# Designing a minibinder against Hcp

Target, the type VI secretion system tube protein Hcp from Cellulomonas: MANAFLRLDSIPGGSVDRSHRDWIDVRSVQWSESQSGTVLAGTGAGTGKVDARPVELTSSLGVASPLLFLACARGGHVPTATLELVHAGGRPAVVLRWQLQDVTVASYGLCDDVGAGEPVDAFSLTFRTLTFSYLPQRSDGSAGTPVTAGWDFVRHVPV

Starting binder, 88 residues: DEDEEDFSDEELEELQEKMPEKLAKLMLKIFKNPKGKQDKKVLKDINDAMQEVLEKGDFDTEKSQNRALRKLYRKMSKILKKVEKANQ

Predicted complex (target, then binder):
């Protein structure tokens, strides 16, 4: 199983992971995007707009919980957020990195994590841009060349 | 005036710096006493309090934000007292 960590600018978490000190320990992440399927005959702009849903996250209760609540309440943006997925094997390494720009905490609440038997933070992030990086390891365990792609969901262009 | 509020402006600034920690500790304390259906009711009560503060609170200034956080703290403290009474 992979470990996930989130850094939100100005919102310290409680992670004690050596590489993610004070990040938020993430329990689950869900995200999707969809392309509009409607074809409008006769328009010159026949290209559908991709629609990005918010990133949905859960995390353990801690010092970030009230800060996430306040961030949601204020409605202001957080300049950047970074989500990193770490391979949980014998040599931990970041496998995926998402970098979000112009982020808003769009919702916050507590949910019952049936599997854990304890409540967790449940929150969502909206954003302008997403940069997705896959960070491969070579067969000898060294870092390979990252593969990166990004999209600006407001301007509908690559980043 | 201080008579209308429990705290001076300097005391309110000190509480603001510690309020997220106090809220986090209070949340963890409330959920320390598990038990299926009771936990679901406590969770609902806390979420209702959070949504009420989000809906009715003023977050435009640091002073109003602190007032909203203290309101949430008080609501959650009442919930804790109910949990502690139920566990007696």
């Amino acid at each position: 199983m992979a470990n996930a960590f989130l850094r939100l600018d100005s919102i310290p978490g409680g992670s004690v992971d050596r590489s993610h000190r004070d990040w938020i320990d993430v329990r689950s992440v869900q995200w999707s995007e969809s392309q509009s399927g409607t074809v409008l005959a006769g328009t010159g702009a026949g290209t559908g707009k991709v629609d990005a849903r918010p990133v949905e996250l859960t995390s353990s209760l801690g010092v970030a919980s009230p800060l996430l609540f306040l961030a949601c309440a204020r409605g202001g943006h957080v300049p950047t957020a970074t989500l990193e997925l770490v391979h949980a094997g014998g040599r931990p390494a970041v496998v995926l990195r998402w970098q979000l720009q112009d982020v808003t905490v769009a919702s916050y609440g507590l949910c019952d994590d049936v599997g854990a038997g304890e409540p967790v933070d449940a929150f969502s992030l909206t954003f302008r841009t997403l940069t997705f990086s896959y960070l491969p390891q070579r067969s000898d365990g060294s870092a390979g060349t990252p593969v990166t792609a990004g999209w600006d969901f407001v301007r509908h262009v690559p980043v | 005036d201080e008579d209308e509020e429990d705290f001076s402006d300097e005391e309110l600034e000190e509480l603001q710096e510690k309020m997220p920690e106090k809220l986090a500790k209070l949340m963890l304390k409330i959920f320390k006493n598990p038990k299926g259906k009771q936990d679901k009711k406590v969770l609902k009560d806390i979420n209702d309090a959070m949504q009420e503060v989000l809906e009715k609170g003023d977050f435009d200034t640091e002073k109003s934000q602190n007032r909203a956080l203290r309101k949430l703290y008080r609501k959650m403290s009442k919930i804790l007292k109910k949990v502690e009474k139920a566990n007696q």

The site on Hcp combines a helix (Ser65 to Arg74), the loop before it (Leu61 to Val63) and two strand segments (Tyr108 to Asp112 and Gly117 to Pro119). The binder meets it with helices 2, 3 and 4 and a loop. Every structure and binding outcome described here is computed rather than measured.

Each mutant makes one or more replacements in the running best, which at first is the starting binder.

## 1. Asp39Arg

Suppose the budget covers only mutants that improve binding. Does Asp39Arg qualify?

It doesn't; predicted binding is flat. Asp39, in binder helix 3, has no stable target contact, whereas arginine forms a salt bridge with target Asp112 and a hydrogen bond to the backbone of Gly117. The binder also shifts, and helix 2 trades some contacts for others, which may offset the gain. The replacement is not kept.

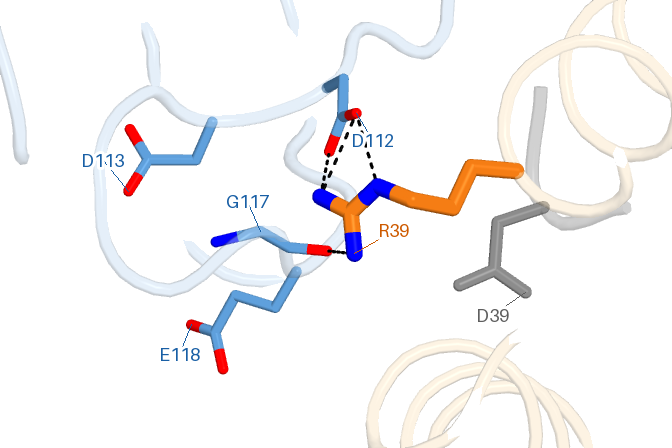
Asp39Arg, with the old side chain gray, the new one orange, and target Asp112, Asp113, Gly117 and Glu118 blue. Throughout, dashed lines are the polar contacts of just the one model drawn; the description keeps to bonds found in a majority of the models.

## 2. Ile46Leu

What consequence does Ile46Leu have for binding?

Essentially none is predicted. Both side chains rest against target Leu110 from helix 3, suggesting that this hydrophobic contact accepts either branching pattern. The binder keeps Ile46.

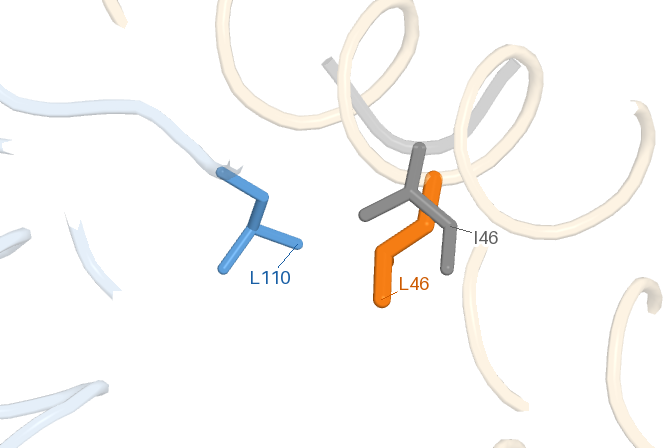
Ile46Leu beside target Leu110.

## 3. Leu43Gly

How does Leu43Gly affect the thermodynamic favourability of binding?

It is predicted to go down. Leu43, in binder helix 3, lies against target Leu110, Cys111, Asp112 and Pro119, while the mutant cannot be placed reliably on Hcp. Glycine removes the side chain that fills this space and may also loosen the helix. Leucine stays.

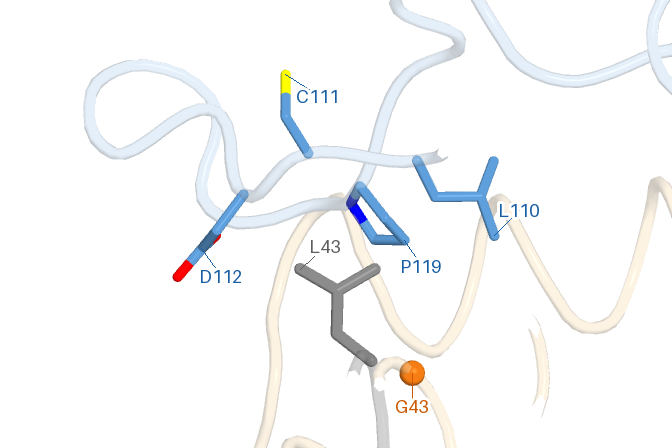
Leu43Gly laid onto the earlier pose, with target Leu110, Cys111, Asp112 and Pro119.

## 4. Leu43Ala, Gln65Ser and Leu72Val

Do Leu43Ala, Gln65Ser and Leu72Val together bring about stronger binding than that of the running best?

No, predicted binding weakens. Three binder side chains shrink: Leu43 on the target strands and, in helix 4, Gln65 on target Leu70 and Arg74 and Leu72 on target Phe69. No dependable binding arrangement emerges. Lost packing is a plausible cause, but no single replacement can be blamed, and none is kept.

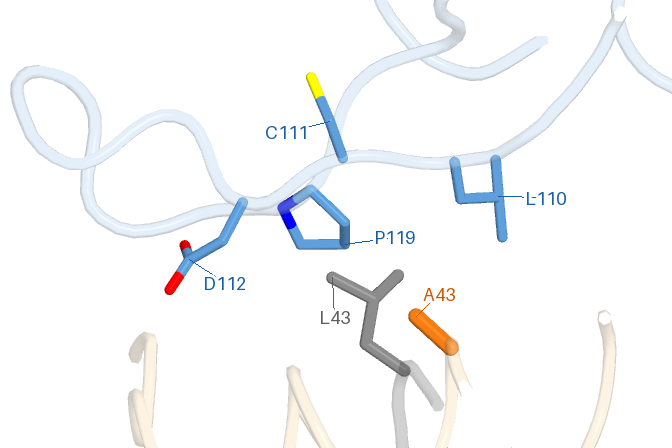
Leu43Ala laid onto the earlier pose, with target Leu110, Cys111, Asp112 and Pro119.

## 5. Arg67Gln

If only improved binders are worth paying for, does Arg67Gln qualify?

It qualifies; predicted binding goes up sharply. Neither side chain at this helix 4 position keeps in touch with Hcp, and binder Ala24 loses its contact with target Gly62. The contacts do not explain the gain. This mutant becomes the running best.

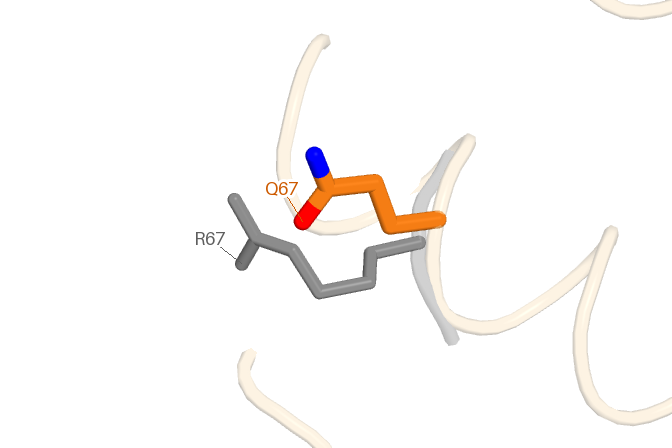
Arg67Gln, with no target residue near enough to draw.

## 6. Gln16Lys, Lys37Ser and Gln65Leu

What do Gln16Lys, Lys37Ser and Gln65Leu together do to binding?

Modelled binding becomes much weaker. Binder position 16, in helix 2, has no lasting contact either way. In helix 3, Lys37 leans on target Glu118, while serine only grazes Gly117 and Pro119. Leucine at binder position 65 retains target Arg74 but loses Leu70, as does binder Phe59 for the latter contact. Thinner packing at both ends of the site may be responsible, though the effects cannot be separated. All three are dropped.

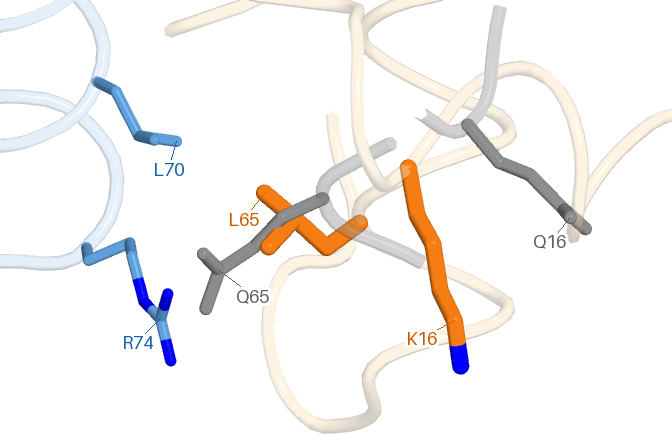
Gln65Leu and Gln16Lys, with target Leu70 and Arg74.

## 7. Leu23Met

How is the favourability of binding affected by Leu23Met?

It falls steeply in the prediction. Both side chains touch target Pro66 from helix 2, and binder Gln51 even gains a hydrogen bond to the backbone of target Tyr108. Flexible methionine may cost more to hold in place, but the contacts do not account for so large a loss. Leucine stays.

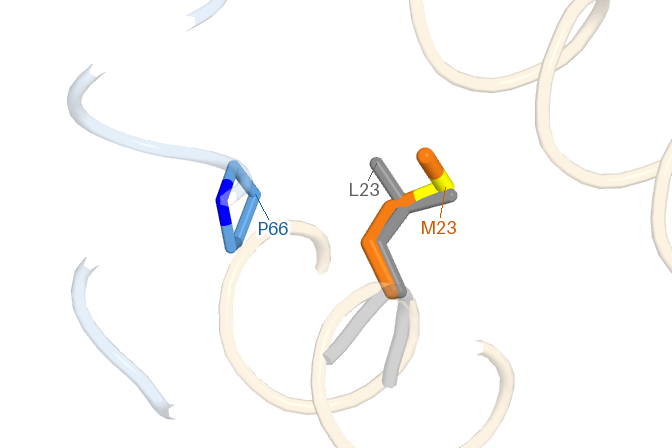
Leu23Met beside target Pro66.

## 8. Leu43Ile

Does Leu43Ile give stronger binding than the running best?

No; computed binding roughly matches it. Isoleucine reaches the same target residues as leucine: Leu110, Cys111, Asp112 and Pro119. An aliphatic side chain of equal size apparently serves equally well. The running best is unchanged.

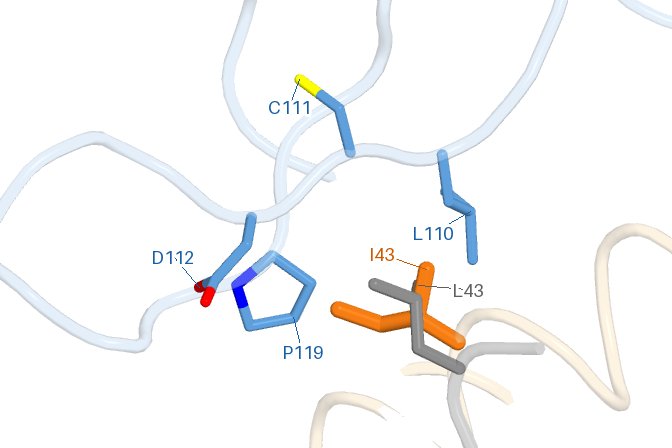
Leu43Ile among target Leu110, Cys111, Asp112 and Pro119.

## 9. Leu54Lys

Does Leu54Lys earn a place in a budget reserved for improvements?

It does; binding is expected to go up. Leu54, in binder helix 3, touches target Phe69 and Ala73, while lysine touches only Ala73. Its carbon chain may supply enough packing while its charge faces water, though the contacts alone do not explain the gain. Leu54Lys joins Arg67Gln in the running best.

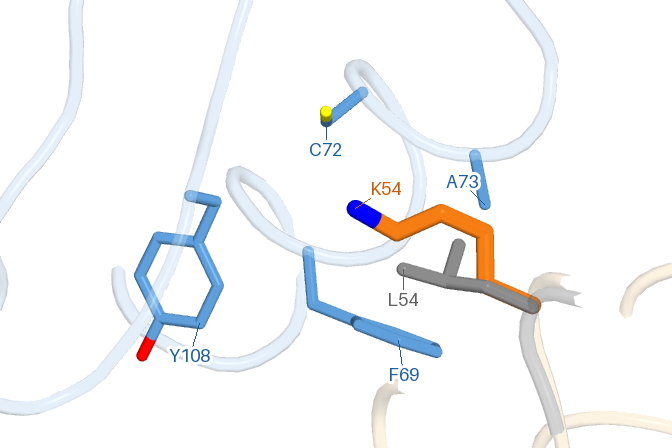
Leu54Lys with target Phe69, Cys72, Ala73 and Tyr108.

## 10. Glu17Met, Asp39Arg and Leu43Ile

What consequence do Glu17Met, Asp39Arg and Leu43Ile have together?

Predicted binding becomes stronger. Binder position 17, in helix 2, makes no persistent contact before or after. Unlike the aspartate it replaces, Arg39 forms a salt bridge with target Asp112, hydrogen-bonds to the Gly117 backbone and lies against Glu118 and Pro119. Binder Ile43 retains target Leu110 and Pro119 and exchanges Cys111 for Asp112.

Asp39Arg and Leu43Ile are each neutral alone in earlier designs, and Glu17Met is untested alone, so the credit belongs to the set. All three are carried forward.

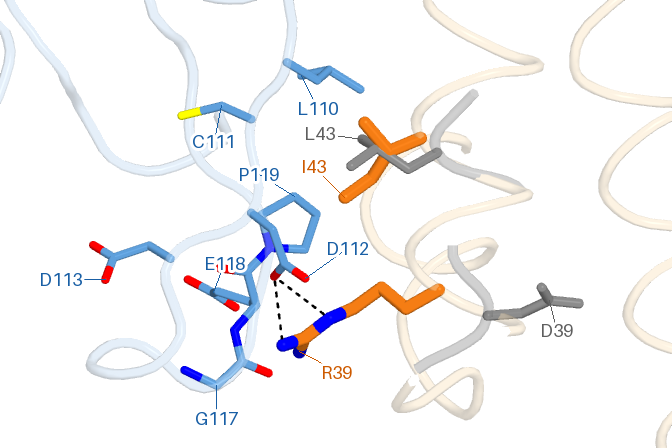
Leu43Ile and Asp39Arg with target Leu110 to Asp113 and Gly117 to Pro119.

## 11. Phe31Tyr

What happens to the thermodynamic favourability of binding with Phe31Tyr?

It is computed to go down. Phe31, in binder helix 2, nestles among target Leu61, Leu110 and Pro119. Tyrosine keeps Pro119 and hydrogen-bonds to the Glu118 backbone, but leaves both leucines. Binder Arg39 also loses its salt bridge with target Asp112. The new bond seems a poor exchange for these losses, and phenylalanine stays.

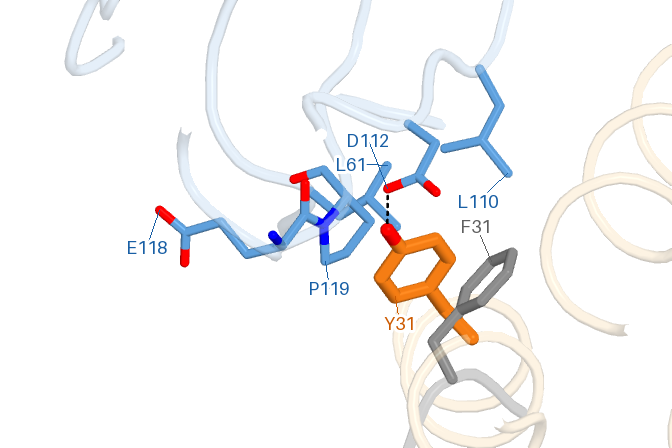
Phe31Tyr with target Leu61, Leu110, Asp112, Glu118 and Pro119.

## 12. Val53Ile

Does Val53Ile strengthen binding beyond the running best?

No; predicted binding is about the same. Either residue meets target Phe69 from helix 3, so the extra carbon finds no new partner. Elsewhere, binder Met27 loses target Leu110. Valine stays.

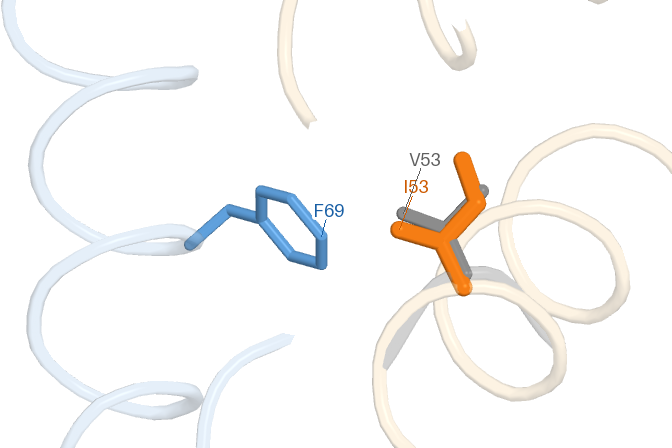
Val53Ile beside target Phe69.

## 13. Asn47Tyr

With funds only for better binders, does Asn47Tyr qualify?

It doesn't; modelled binding goes down. Asn47, in binder helix 3, touches target Leu110 and hydrogen-bonds to its backbone. Tyrosine holds no stable contact, and binder Ile43 loses Leu110 too. A small amide probably fits against this strand where a bulky ring cannot. Asparagine stays.

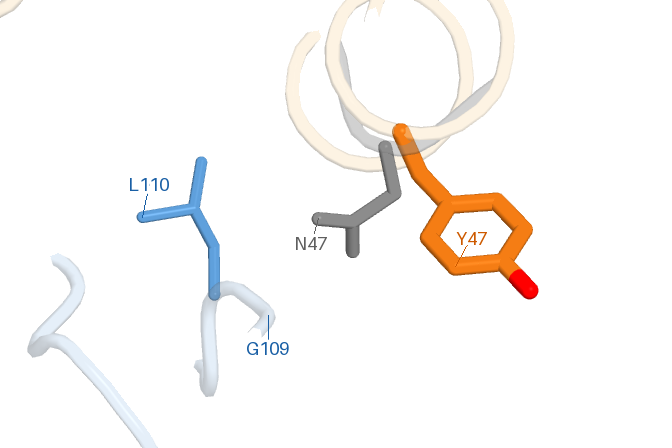
Asn47Tyr with target Gly109 and Leu110.

## 14. Lys40Tyr

What effect does Lys40Tyr have on binding?

Little or none is predicted. Lys40, in binder helix 3, forms a salt bridge with target Asp112, whereas tyrosine simply rests against it. The bridge may be dispensable because binder Arg39 pairs with the same aspartate. Lysine stays.

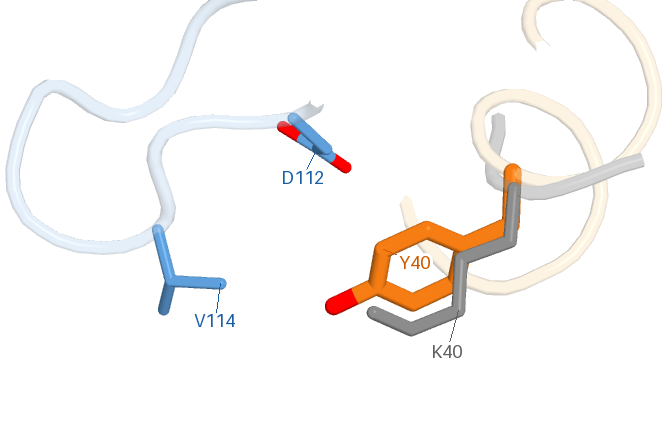
Lys40Tyr with target Asp112 and Val114.

## 15. Ile43Trp

How does Ile43Trp change the favourability of binding?

It is predicted to drop greatly. Tryptophan keeps isoleucine's contacts with target Leu110, Asp112 and Pro119, adding Cys111 and a hydrogen bond to Asp112. However, binder Met27 and Ile46 both lose target Leu110, and Met27 also loses target Ser65. The large ring probably props its neighbours away from the surface. Isoleucine stays.

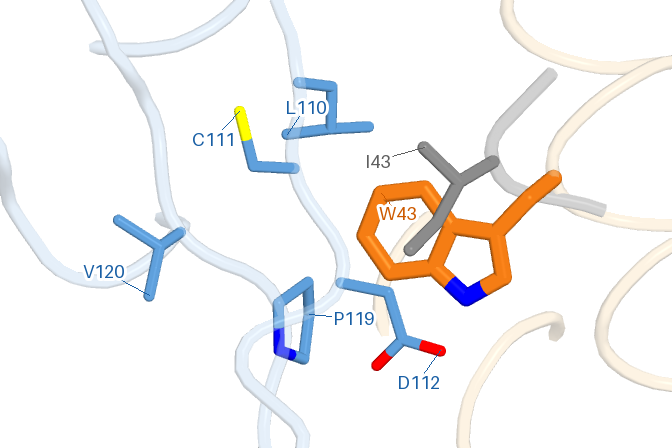
Ile43Trp with target Leu110, Cys111, Asp112, Pro119 and Val120.

## 16. Lys54Pro

Does Lys54Pro bring about stronger binding than that of the running best?

No, computed binding weakens. Lysine touches target Ala73, and proline adds Phe69, restoring the pair that leucine reaches. Both fare worse than lysine, so touching Phe69 from here appears to offer no advantage. Proline also lacks a backbone amide hydrogen and may distort helix 3. Lysine stays.

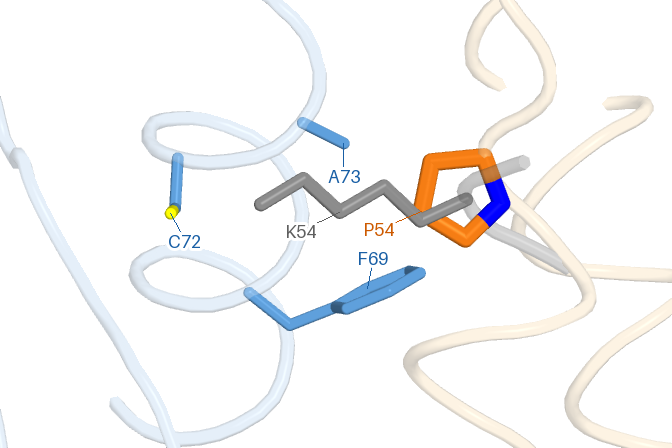
Lys54Pro with target Phe69, Cys72 and Ala73.

## The resulting design

The overall best is mutant 10, carrying Glu17Met, Asp39Arg, Leu43Ile, Leu54Lys and Arg67Gln. It is predicted to bind far better than the starting binder, with a confidently modelled interface.

Final sequence: DEDEEDFSDEELEELQMKMPEKLAKLMLKIFKNPKGKQRKKVIKDINDAMQEVKEKGDFDTEKSQNQALRKLYRKMSKILKKVEKANQ

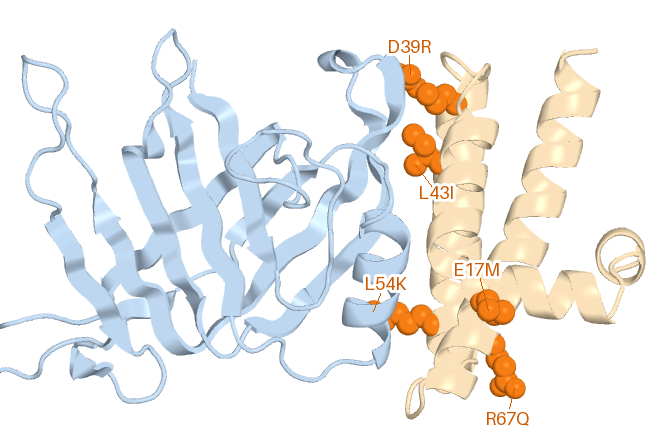
The final complex, with Hcp pale blue, the binder pale orange and the side chains that differ from the start as orange spheres.

## What Hcp wants from a binder

The predictions favour a closely fitted hydrophobic face. Binder Met27, Phe31, Ile43 and Ile46 surround target Leu110, with leucine serving equally at 43 and 46, and binder Asn47 bonds to its backbone. Binder Met50, Val53, Leu69 and Leu72 cover target Phe69, binder Phe59 and Gln65 meet target Leu70, and binder Leu23 sits on target Pro66.

Around this face, the predictions favour lysine at binder position 54 and glutamine at 67, although contacts explain neither gain. They also favour Arg39, facing target Asp112, when it comes with Met17 and Ile43.

They disfavour glycine or tryptophan at binder position 43, tyrosine at 31 or 47, methionine at 23 and proline at 54. In these models, an added hydrogen bond does not appear to repay the loss of hydrophobic packing around target Leu110.